# Design review of a minibinder against RfaH

A loop phenylalanine, flanked by a leucine and a proline, marked the binding site on the target, the bacterial transcription antitermination protein RfaH. Around it lay hydrophobic side chains, exposed backbone and several charged residues. The 87-residue binder faced this surface with its first and third helices.

Target sequence: MSAWYLLHCKARQEARAKENVENQGYATCLPRIHIKKTVRGRRTVVHEPLFPNYLFIELNPETANFNALRSTRGVNGFVRFGGVPRPVPNQVIDEFKQFEIDHEHEIESQFKVGSRVEVNEGPFAGLQAVYQMPKGEERCLVLLDMLGKQQRIEIEERALKAL

Starting binder sequence: PTVIEELRENIADRVRVYLPILKKAGYKVSTSDEAVEEIVDYVFDMNADAVAELDPDSLEDILELDYQLNITLAERFLEILEEGADQ

In silico complex, binder last:
Amino acid sequence: MSAWYLLHCKARQEARAKENVENQGYATCLPRIHIKKTVRGRRTVVHEPLFPNYLFIELNPETANFNALRSTRGVNGFVRFGGVPRPVPNQVIDEFKQFEIDHEHEIESQFKVGSRVEVNEGPFAGLQAVYQMPKGEERCLVLLDMLGKQQRIEIEERALKAL
Amino acid sequence: PTVIEELRENIADRVRVYLPILKKAGYKVSTSDEAVEEIVDYVFDMNADAVAELDPDSLEDILELDYQLNITLAERFLEILEEGADQ
């Protein structure tokens, strides 16, 4: 009977471990997060493992090759609770997968610096602008051309669409 | 805001992702601001020596501390999963 288990990965090698165990025929889940971080006043969108150092793997404990899995590049071993590998509830895995689906369209800024956008809402609706930079999680600065003069305005990111 | 304040908010944002996922999965956890702050405090307390030794002018030190804080948070999440296995 297959179940989900947890592998401990080497530092920053979660993706390497994922690829290597999948090449051995196992299904995996490596949930990732898209989130804005601030580092020294600079706001950056990152795409990182939700659980650094860990990888979920689906296997049947009666048929899996534990020695091959433990010796896989990027893998330190199995997480053990009470001295044995224990299954992770499927509902936890399902919620991580649903989280990734739900965030596929909403976490990352939709726009790159310098790209052309159209304003959909507010007093500038219908006008084209150039995306300049994010300003917090929900707002941004755009460069809007009005009557031959450029103006920098702060606007909600959701008020923009890509051209 | 100081570098430490930025790192605390980054961890808080990540906790605000973890707790609703656990709650939807059936774990008895709170998603309140108080619950978030409690976990952030835990993560920073577990890394107090590294926080005290941080060189705020070194980007490498900042990024390494951020990574260690995230590992501590992941391990806290695993403790919650283990505790909930008895429910």
């Amino acid at each position: 009977m297959s179940a989900w288990y947890l592998l401990h990965c080497k530092a920053r090698q979660e993706a390497r471990a994922k690829e290597n165990v999948e090449n051995q025929g196992y299904a995996t889940c490596l949930p990732r997060i898209h989130i804005k971080k601030t580092v020294r006043g600079r706001r950056t969108v990152v795409h990182e493992p939700l659980f650094p150092n860990y990888l979920f793997i689906e296997l049947n404990p009666e048929t899996a090759n534990f020695n091959a899995l433990r010796s896989t590049r990027g893998v330190n071993g199995f997480v053990r609770f009470g001295g044995v590998p224990r299954p992770v509830p499927n509902q936890v895995i399902d919620e991580f997968k649903q989280f990734e689906i739900d965030h596929e369209h909403e976490i990352e800024s939709q726009f790159k610096v310098g790209s052309r956008v159209e304003v959909n809402e507010g007093p500038f609706a219908g006008l084209q602008a150039v995306y300049q930079m994010p300003k917090g999680e929900e707002r941004c600065l755009v460069l809007l051309d009005m009557l031959g003069k450029q103006q920098r305005i702060e606007i909600e990111e959701r008020a923009l669409k890509a051209l | 805001p100081t570098v430490i304040e930025e790192l605390r908010e980054n961890i808080a944002d990540r906790v605000r992702v973890y707790l609703p996922i656990l709650k939807k999965a059936g774990y008895k956890v709170s998603t309140s601001d108080e619950a978030v702050e409690e976990i952030v405090d835990y993560v920073f307390d577990m890394n107090a020596d590294a926080v005290a030794e941080l060189d705020p002018d070194s980007l490498e030190d900042i990024l390494e501390l951020d990574y260690q804080l995230n590992i501590t948070l992941a391990e806290r999440f695993l403790e919650i999963l283990e505790e909930g296995a008895d429910q």

Every structure and binding outcome here was predicted from a modelled interface, not measured.

## 1. Positions 14 and 75

The first design changed R to Y at position 14 and E to F at position 75. Binder R14 had touched target I33, formed a salt bridge with E48 and hydrogen-bonded to the P49 and L50 backbone; E75 had rested on target Y54. Predicted affinity stood level with that of the start, which remained the running best. Y14 met target I33 and I35 and hydrogen-bonded to K37 and E48, perhaps compensating for the arginine's lost bonds. F75 only grazed Y54.

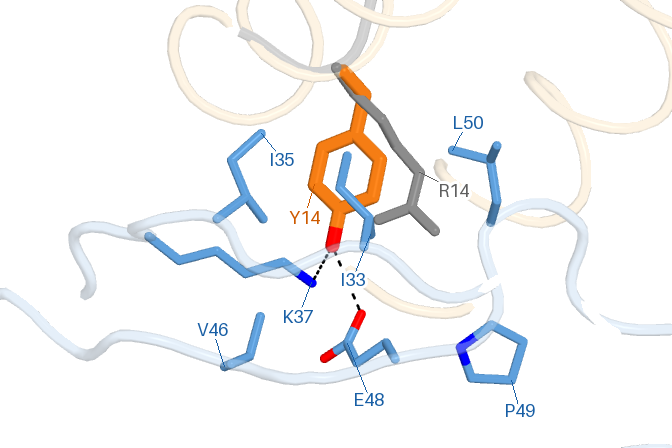
R to Y at position 14, with the old side chain gray, the new one orange and target residues, including I33, K37 and E48, blue. These views use one predicted model apiece and draw its polar contacts as dashes; the text follows the consensus of the predictions, so the two can differ.

## 2. Positions 10 and 14

N to D at position 10 accompanied R to P at position 14. N10 had touched target K37 and bonded to the T38 backbone, while R14 had held target E48, P49 and L50. With these mutations, predicted binding weakened. The binder shifted, D10 had no stable contact, and P14 merely brushed target L50 and F51. Proline may have disturbed helix 1, although its effect was not isolated.

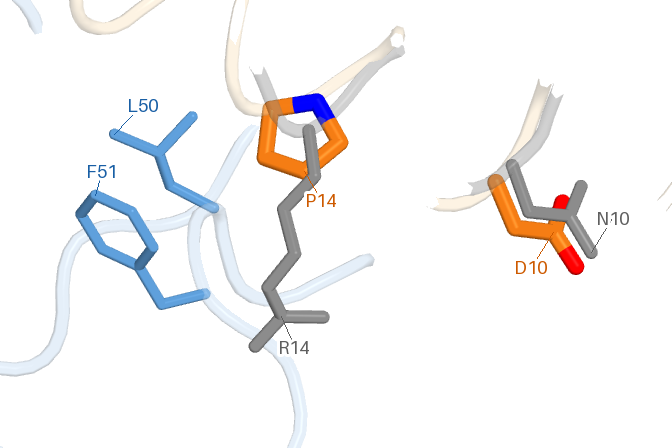
R to P at position 14 and N to D at position 10, with target L50 and F51 and the old binder overlaid on the new pose.

## 3. Positions 77 and 81

This design changed F to W at position 77 and L to I at position 81. F77 had lain against target F51 and F96, and L81 against target V92. Upon mutation, the complex was predicted to form more readily, and this became the running best. W77 kept F51, I81 reached both V92 and F96, and binder L78 gained target F51. Together the mutations probably fitted the hydrophobic patch more closely.

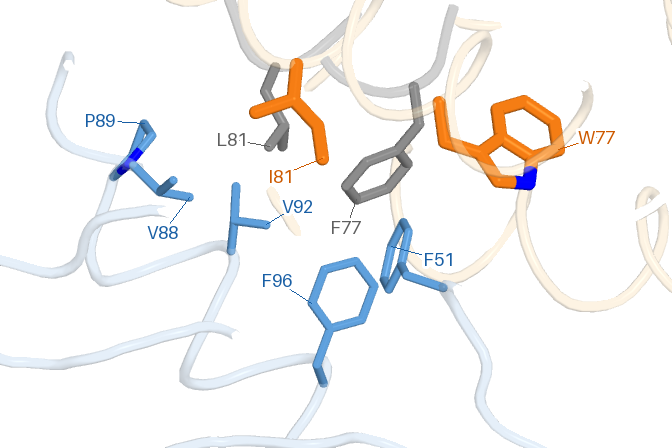
L to I at position 81 and F to W at position 77, with target F51, V92 and F96.

## 4. Positions 21 and 74

I to Y at position 21 was paired with A to D at position 74. I21 had contacted target E95, F96 and F99, and A74 had sat on target F51. Predicted affinity fell below that of the running best. Y21 kept the same partners, while D74 lay against target F51 and Y54. Burying a carboxylate among aromatic rings was a plausible cost.

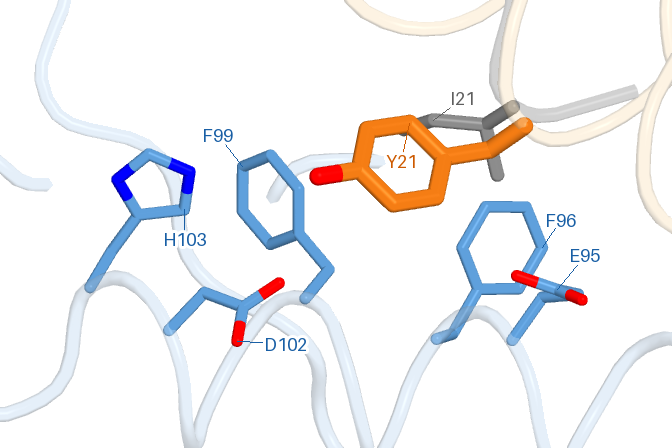
I to Y at position 21, with target E95, F96 and F99.

## 5. Positions 3 and 6

The mutations were V to L at position 3 and E to L at position 6. V3 had grazed target R40; E6 had lain along target T38, V39 and R40, bonding to the R40 and G41 backbone. With both leucines, modelled binding weakened sharply. L3 found no lasting partner, binder L6 retained only T38, and binder N10 lost its bond to that residue's backbone. The beginning of helix 1 may have loosened.

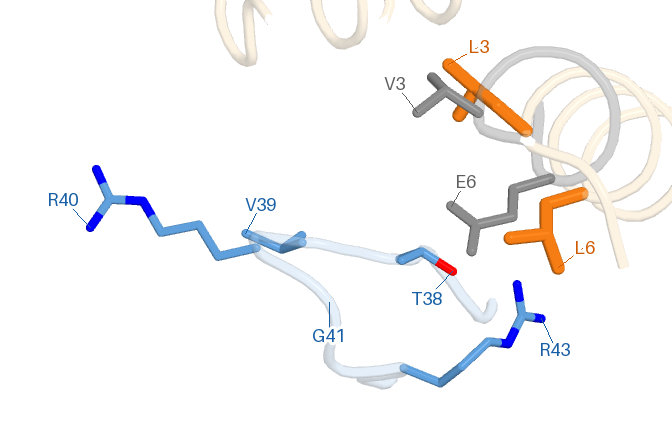
E to L at position 6 and V to L at position 3, with target T38, R40 and G41.

## 6. Positions 6, 56 and 59

This design combined E to A at position 6, P to W at position 56 and L to E at position 59. E6 had bonded to target R40 and G41, while P56 and L59 had skimmed R40. The complex was predicted to form as readily as the running best, which stayed. A6 kept only target T38 and W56 made no stable contact, but E59 met target V39 and R40. Either that compensated, or the bonds from E6 were dispensable.

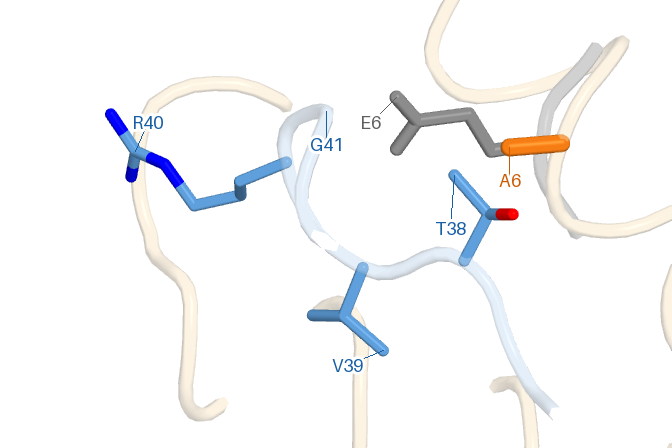
E to A at position 6, with target T38, V39, R40 and G41.

## 7. Positions 59 and 71

L to D at position 59 came with I to M at position 71. L59 had brushed target V39 and R40, and I71 had rested on target P52 and N53. Computed affinity stood below that of the running best. D59 gained a salt bridge with R40, but M71 lost P52 and binder L78 lost target F51. The new charge pair apparently did not repay the lost packing.

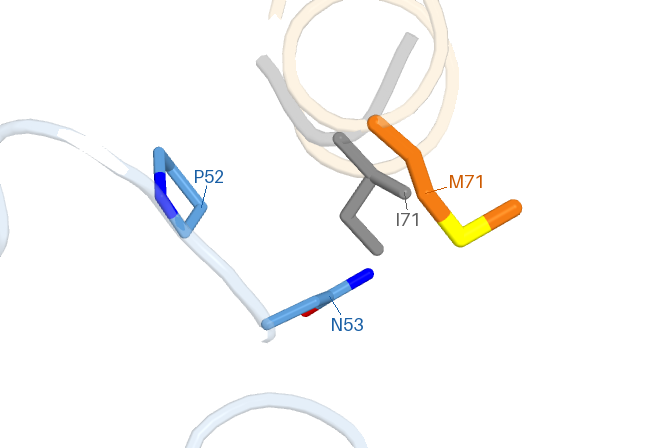
I to M at position 71, with target P52 and N53.

## 8. Positions 67 and 81

Next came Y to T at position 67 and I to F at position 81. Y67 had leaned on target R12, hydrogen-bonding to its backbone and to N53; I81 had touched target V92 and F96. With this pair, predicted binding weakened greatly. T67 scarcely reached R12, and binder E64 lost its salt bridge there. The new phenylalanine added target F51, so losing the tyrosine seemed the likelier cause.

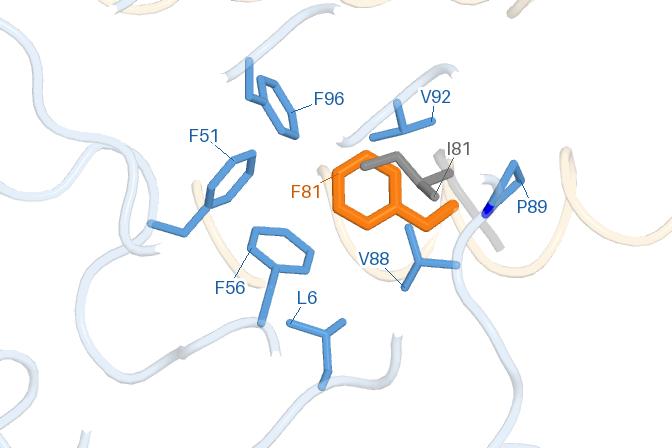
I to F at position 81, with target F51, V92 and F96.

## 9. Positions 10 and 13

This design changed N to W at position 10 and D to V at position 13. N10 had engaged target K37 and the T38 backbone, and D13 had touched target I35. The modelled complex formed about as readily, leaving the running best unchanged. W10 lay on target K37 and V39, and V13 on target I35 and E108. Added packing may have offset lost backbone bonds, including those from binder E6.

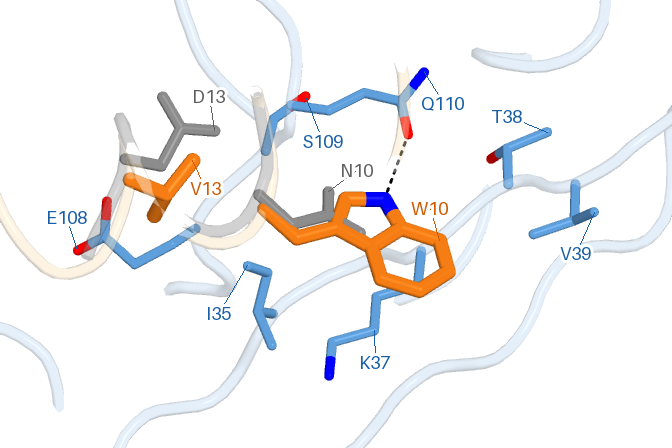
N to W at position 10 and D to V at position 13, with target I35, K37, V39 and E108 and the old binder overlaid on the new pose.

## 10. Positions 10 and 63

N to Q at position 10 was joined by L to G at position 63. N10 had bonded to the target's T38 backbone, whereas L63 had had no regular target partner. Predicted affinity dropped below that of the running best. Q10 lost the bond and only skimmed target I35, K36 and K37. Unlike tryptophan, it offered little packing in exchange, and glycine may also have destabilized helix 3.

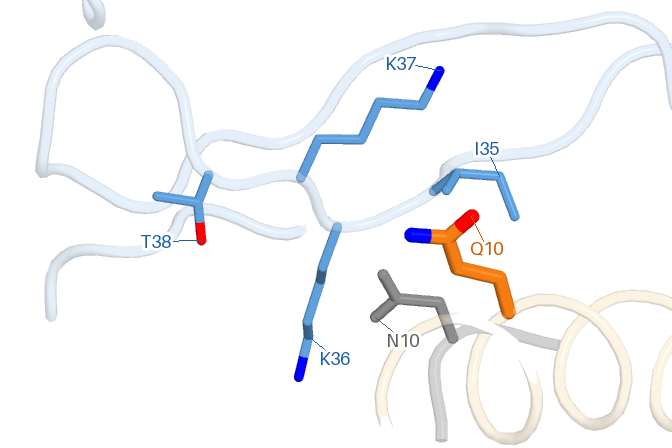
N to Q at position 10, with target I35, K36, K37 and T38.

## 11. Positions 24 and 67

The mutations were K to L at position 24 and Y to S at position 67. K24 had touched target E95, and Y67 had held target R12 and N53. With these changes, computed binding weakened. L24 kept E95, but S67 fell out of contact and binder E64 again lost R12. As in design 8, a small hydroxyl-bearing residue seemed unable to match tyrosine's reach.

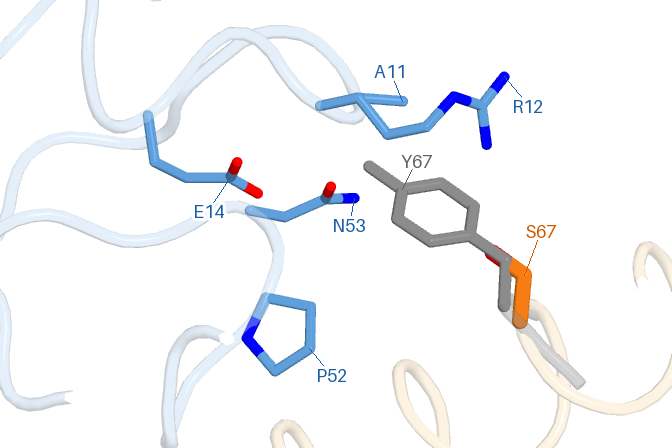
Y to S at position 67, with target R12, P52 and N53.

## 12. Positions 14 and 71

R to I at position 14 accompanied I to V at position 71. R14 had touched target I33 and I35, paired with E48 and bonded to the P49 backbone; I71 had contacted target P52 and N53. The complex was predicted to form more readily, making this the running best. I14 kept only I35, V71 kept both partners, and the binder backbone gained hydrogen bonds to target Q91 and R40. Isoleucine may have been cheaper to bury than arginine, though the contacts did not clearly explain the gain.

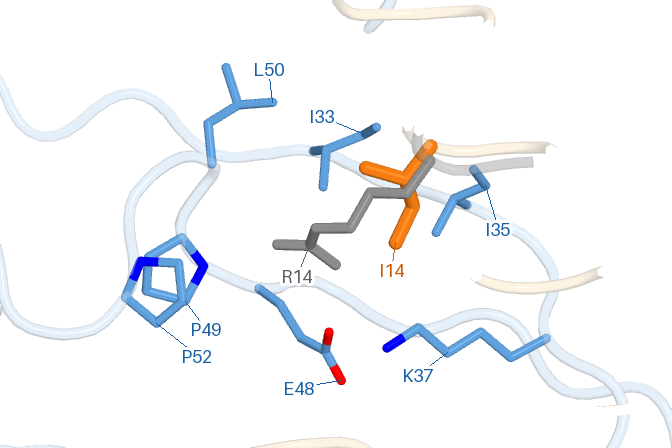
R to I at position 14, with target I33, I35, E48 and P49.

## 13. Positions 78 and 82

This design changed L to I at position 78 and E to M at position 82. L78 had contacted target L6, F51 and Y54, and E82 only target F81. Predicted affinity rose above that of the running best, and both mutations were carried forward. I78 added target F81, while M82 spanned target F81, R86 and V88. Wider nonpolar coverage probably helped, but neither mutation was tested alone.

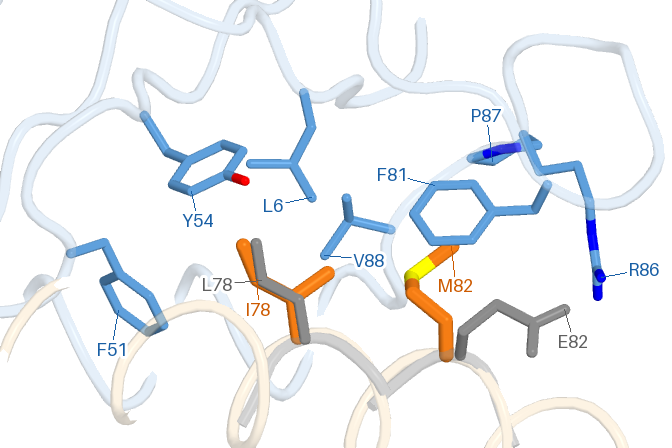
L to I at position 78 and E to M at position 82, with target L6, Y54, F81, R86 and V88.

## 14. Positions 66 and 85

D to I at position 66 was paired with A to N at position 85. D66 had formed a salt bridge with target K37, close to the like-charged E48, and A85 had touched target P89. With these mutations, predicted binding weakened. I66 hardly reached target K37 and V39, N85 kept P89, and binder Y67 lost its bond to the target's R12 backbone. The salt bridge was probably worth more than relief from repulsion.

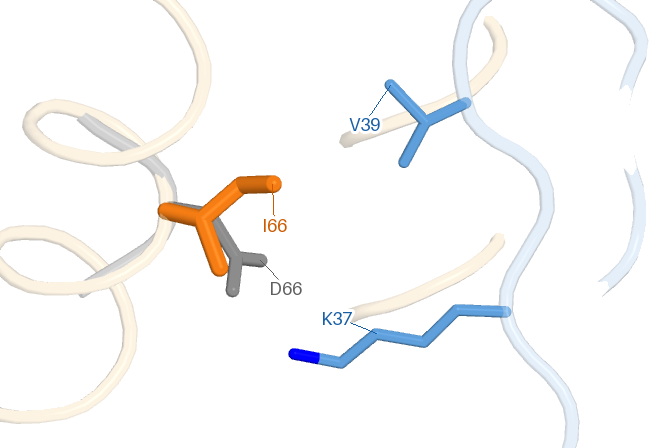
D to I at position 66, with target K37 and V39.

## 15. Positions 70, 77 and 78

This design combined N to R at position 70, W to M at position 77 and I to L at position 78. N70 had grazed target K37 and P52, W77 had touched target F51, and I78 had met target L6, F51, Y54 and F81. The modelled complex formed more readily, giving a new running best.

R70 paired with target E48 and bonded to the P49 and L50 backbone, much as binder R14 once had. M77 only brushed F51, and L78 exchanged target F81 for F56. Restoring those polar bonds from helix 3 was a plausible, unisolated source of the gain.

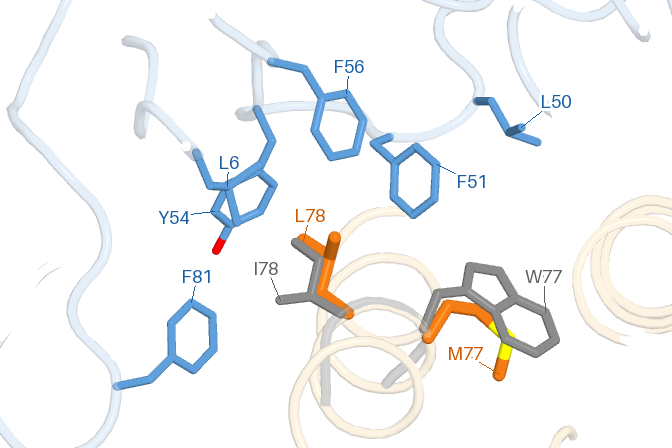
I to L at position 78 and W to M at position 77, with target L6, F51, Y54 and F56.

## 16. Positions 13, 21 and 78

The mutations were D to E at position 13, I to F at position 21 and L to W at position 78. D13 had skimmed target K36, I21 had met target E95, F96 and F99, and L78 had sat among target L6, F51, Y54 and F56. Predicted affinity stood far below that of the running best. E13 stayed peripheral, F21 traded target F99 for V92, and W78 added target V88 and F96. Binder I81 lost F51 and E75 lost its bond to Y54, suggesting that the larger rings crowded the interface.

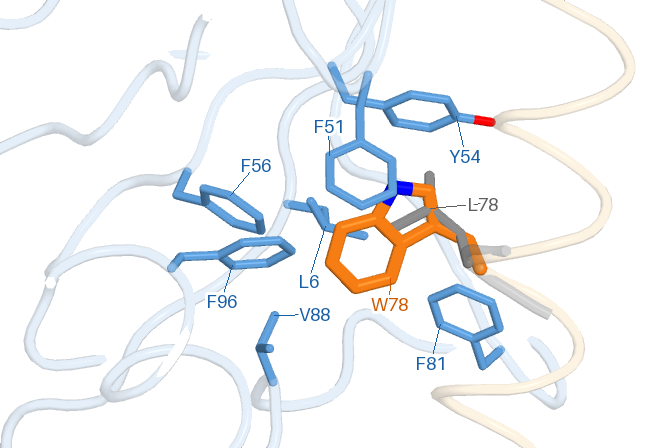
L to W at position 78, with target F51, Y54, V88 and F96.

## 17. Positions 81 and 86

I to V at position 81 came with D to S at position 86. I81 had touched target F51, V92 and F96, and D86 had formed a salt bridge with target R86. Predicted binding held steady, and the running best was retained. V81 kept only V92, and S86 had no lasting partner. The contacts did not explain why these losses were tolerated.

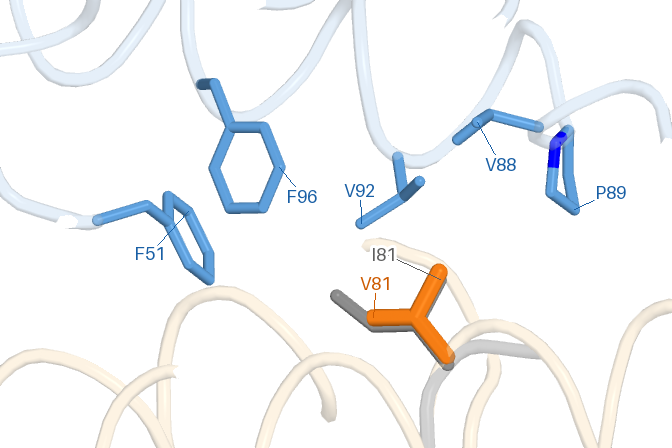
I to V at position 81, with target F51, V92 and F96.

## 18. Positions 64 and 82

This design changed E to D at position 64 and M to Q at position 82. E64 had paired with target R12, and M82 had covered target F81, R86 and V88. The complex was expected to form about as readily, and neither mutation was kept. D64 lost the salt bridge and Q82 retained only F81, suggesting that the lost contacts contributed little.

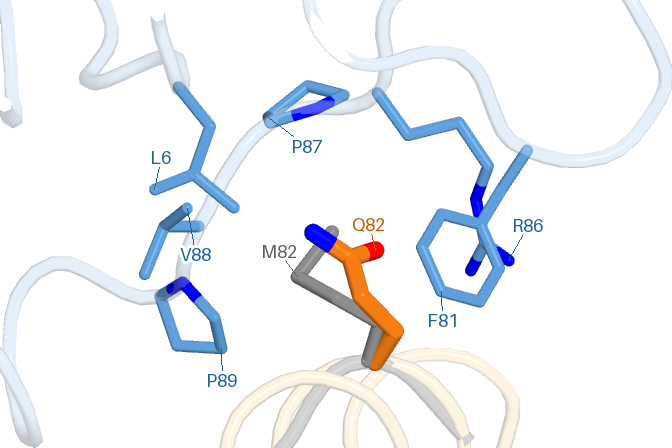
M to Q at position 82, with target F81, R86 and V88.

## What the predictions favored

Design 15 was the overall best, with a confidently modelled interface and predicted binding far better than the start. It differed by carrying I14, R70, V71, M77, I81 and M82.

Final binder sequence: PTVIEELRENIADIVRVYLPILKKAGYKVSTSDEAVEEIVDYVFDMNADAVAELDPDSLEDILELDYQLRVTLAERMLEIIMEGADQ

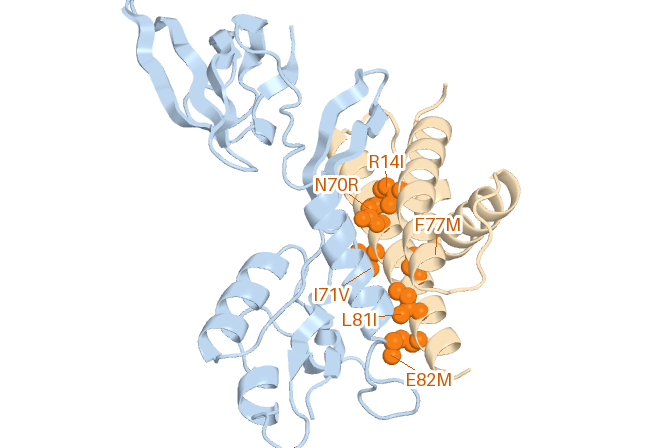
The whole final complex, with the target pale blue, the binder pale orange and side chains that differ from the start as orange spheres.

Because mutations came in groups, preferences at single positions remained inferences. Against the target's hydrophobic patch of F51, Y54, F56, V92 and F96, the predictions favored small to medium aliphatic binder residues: I21, A74, leucine or isoleucine at 78, and isoleucine or valine at 81. Nearby, they favored I14 against target I33 and I35, and a branched residue at 71 against target P52.

The favored polar contacts ran from binder Y67 to target R12 and N53, from D66 to target K37, and from R70 to target E48 and the adjacent backbone. Binder E6, N10 and Y18 added backbone bonds, though the first two could be replaced in designs that gained packing nearby. Salt bridges from positions 64 and 86 appeared optional.

The predictions argued against designs with proline or glycine in the helices, leucines at both 3 and 6, a short residue at 67, a carboxylate at 74, or large rings at both 21 and 78.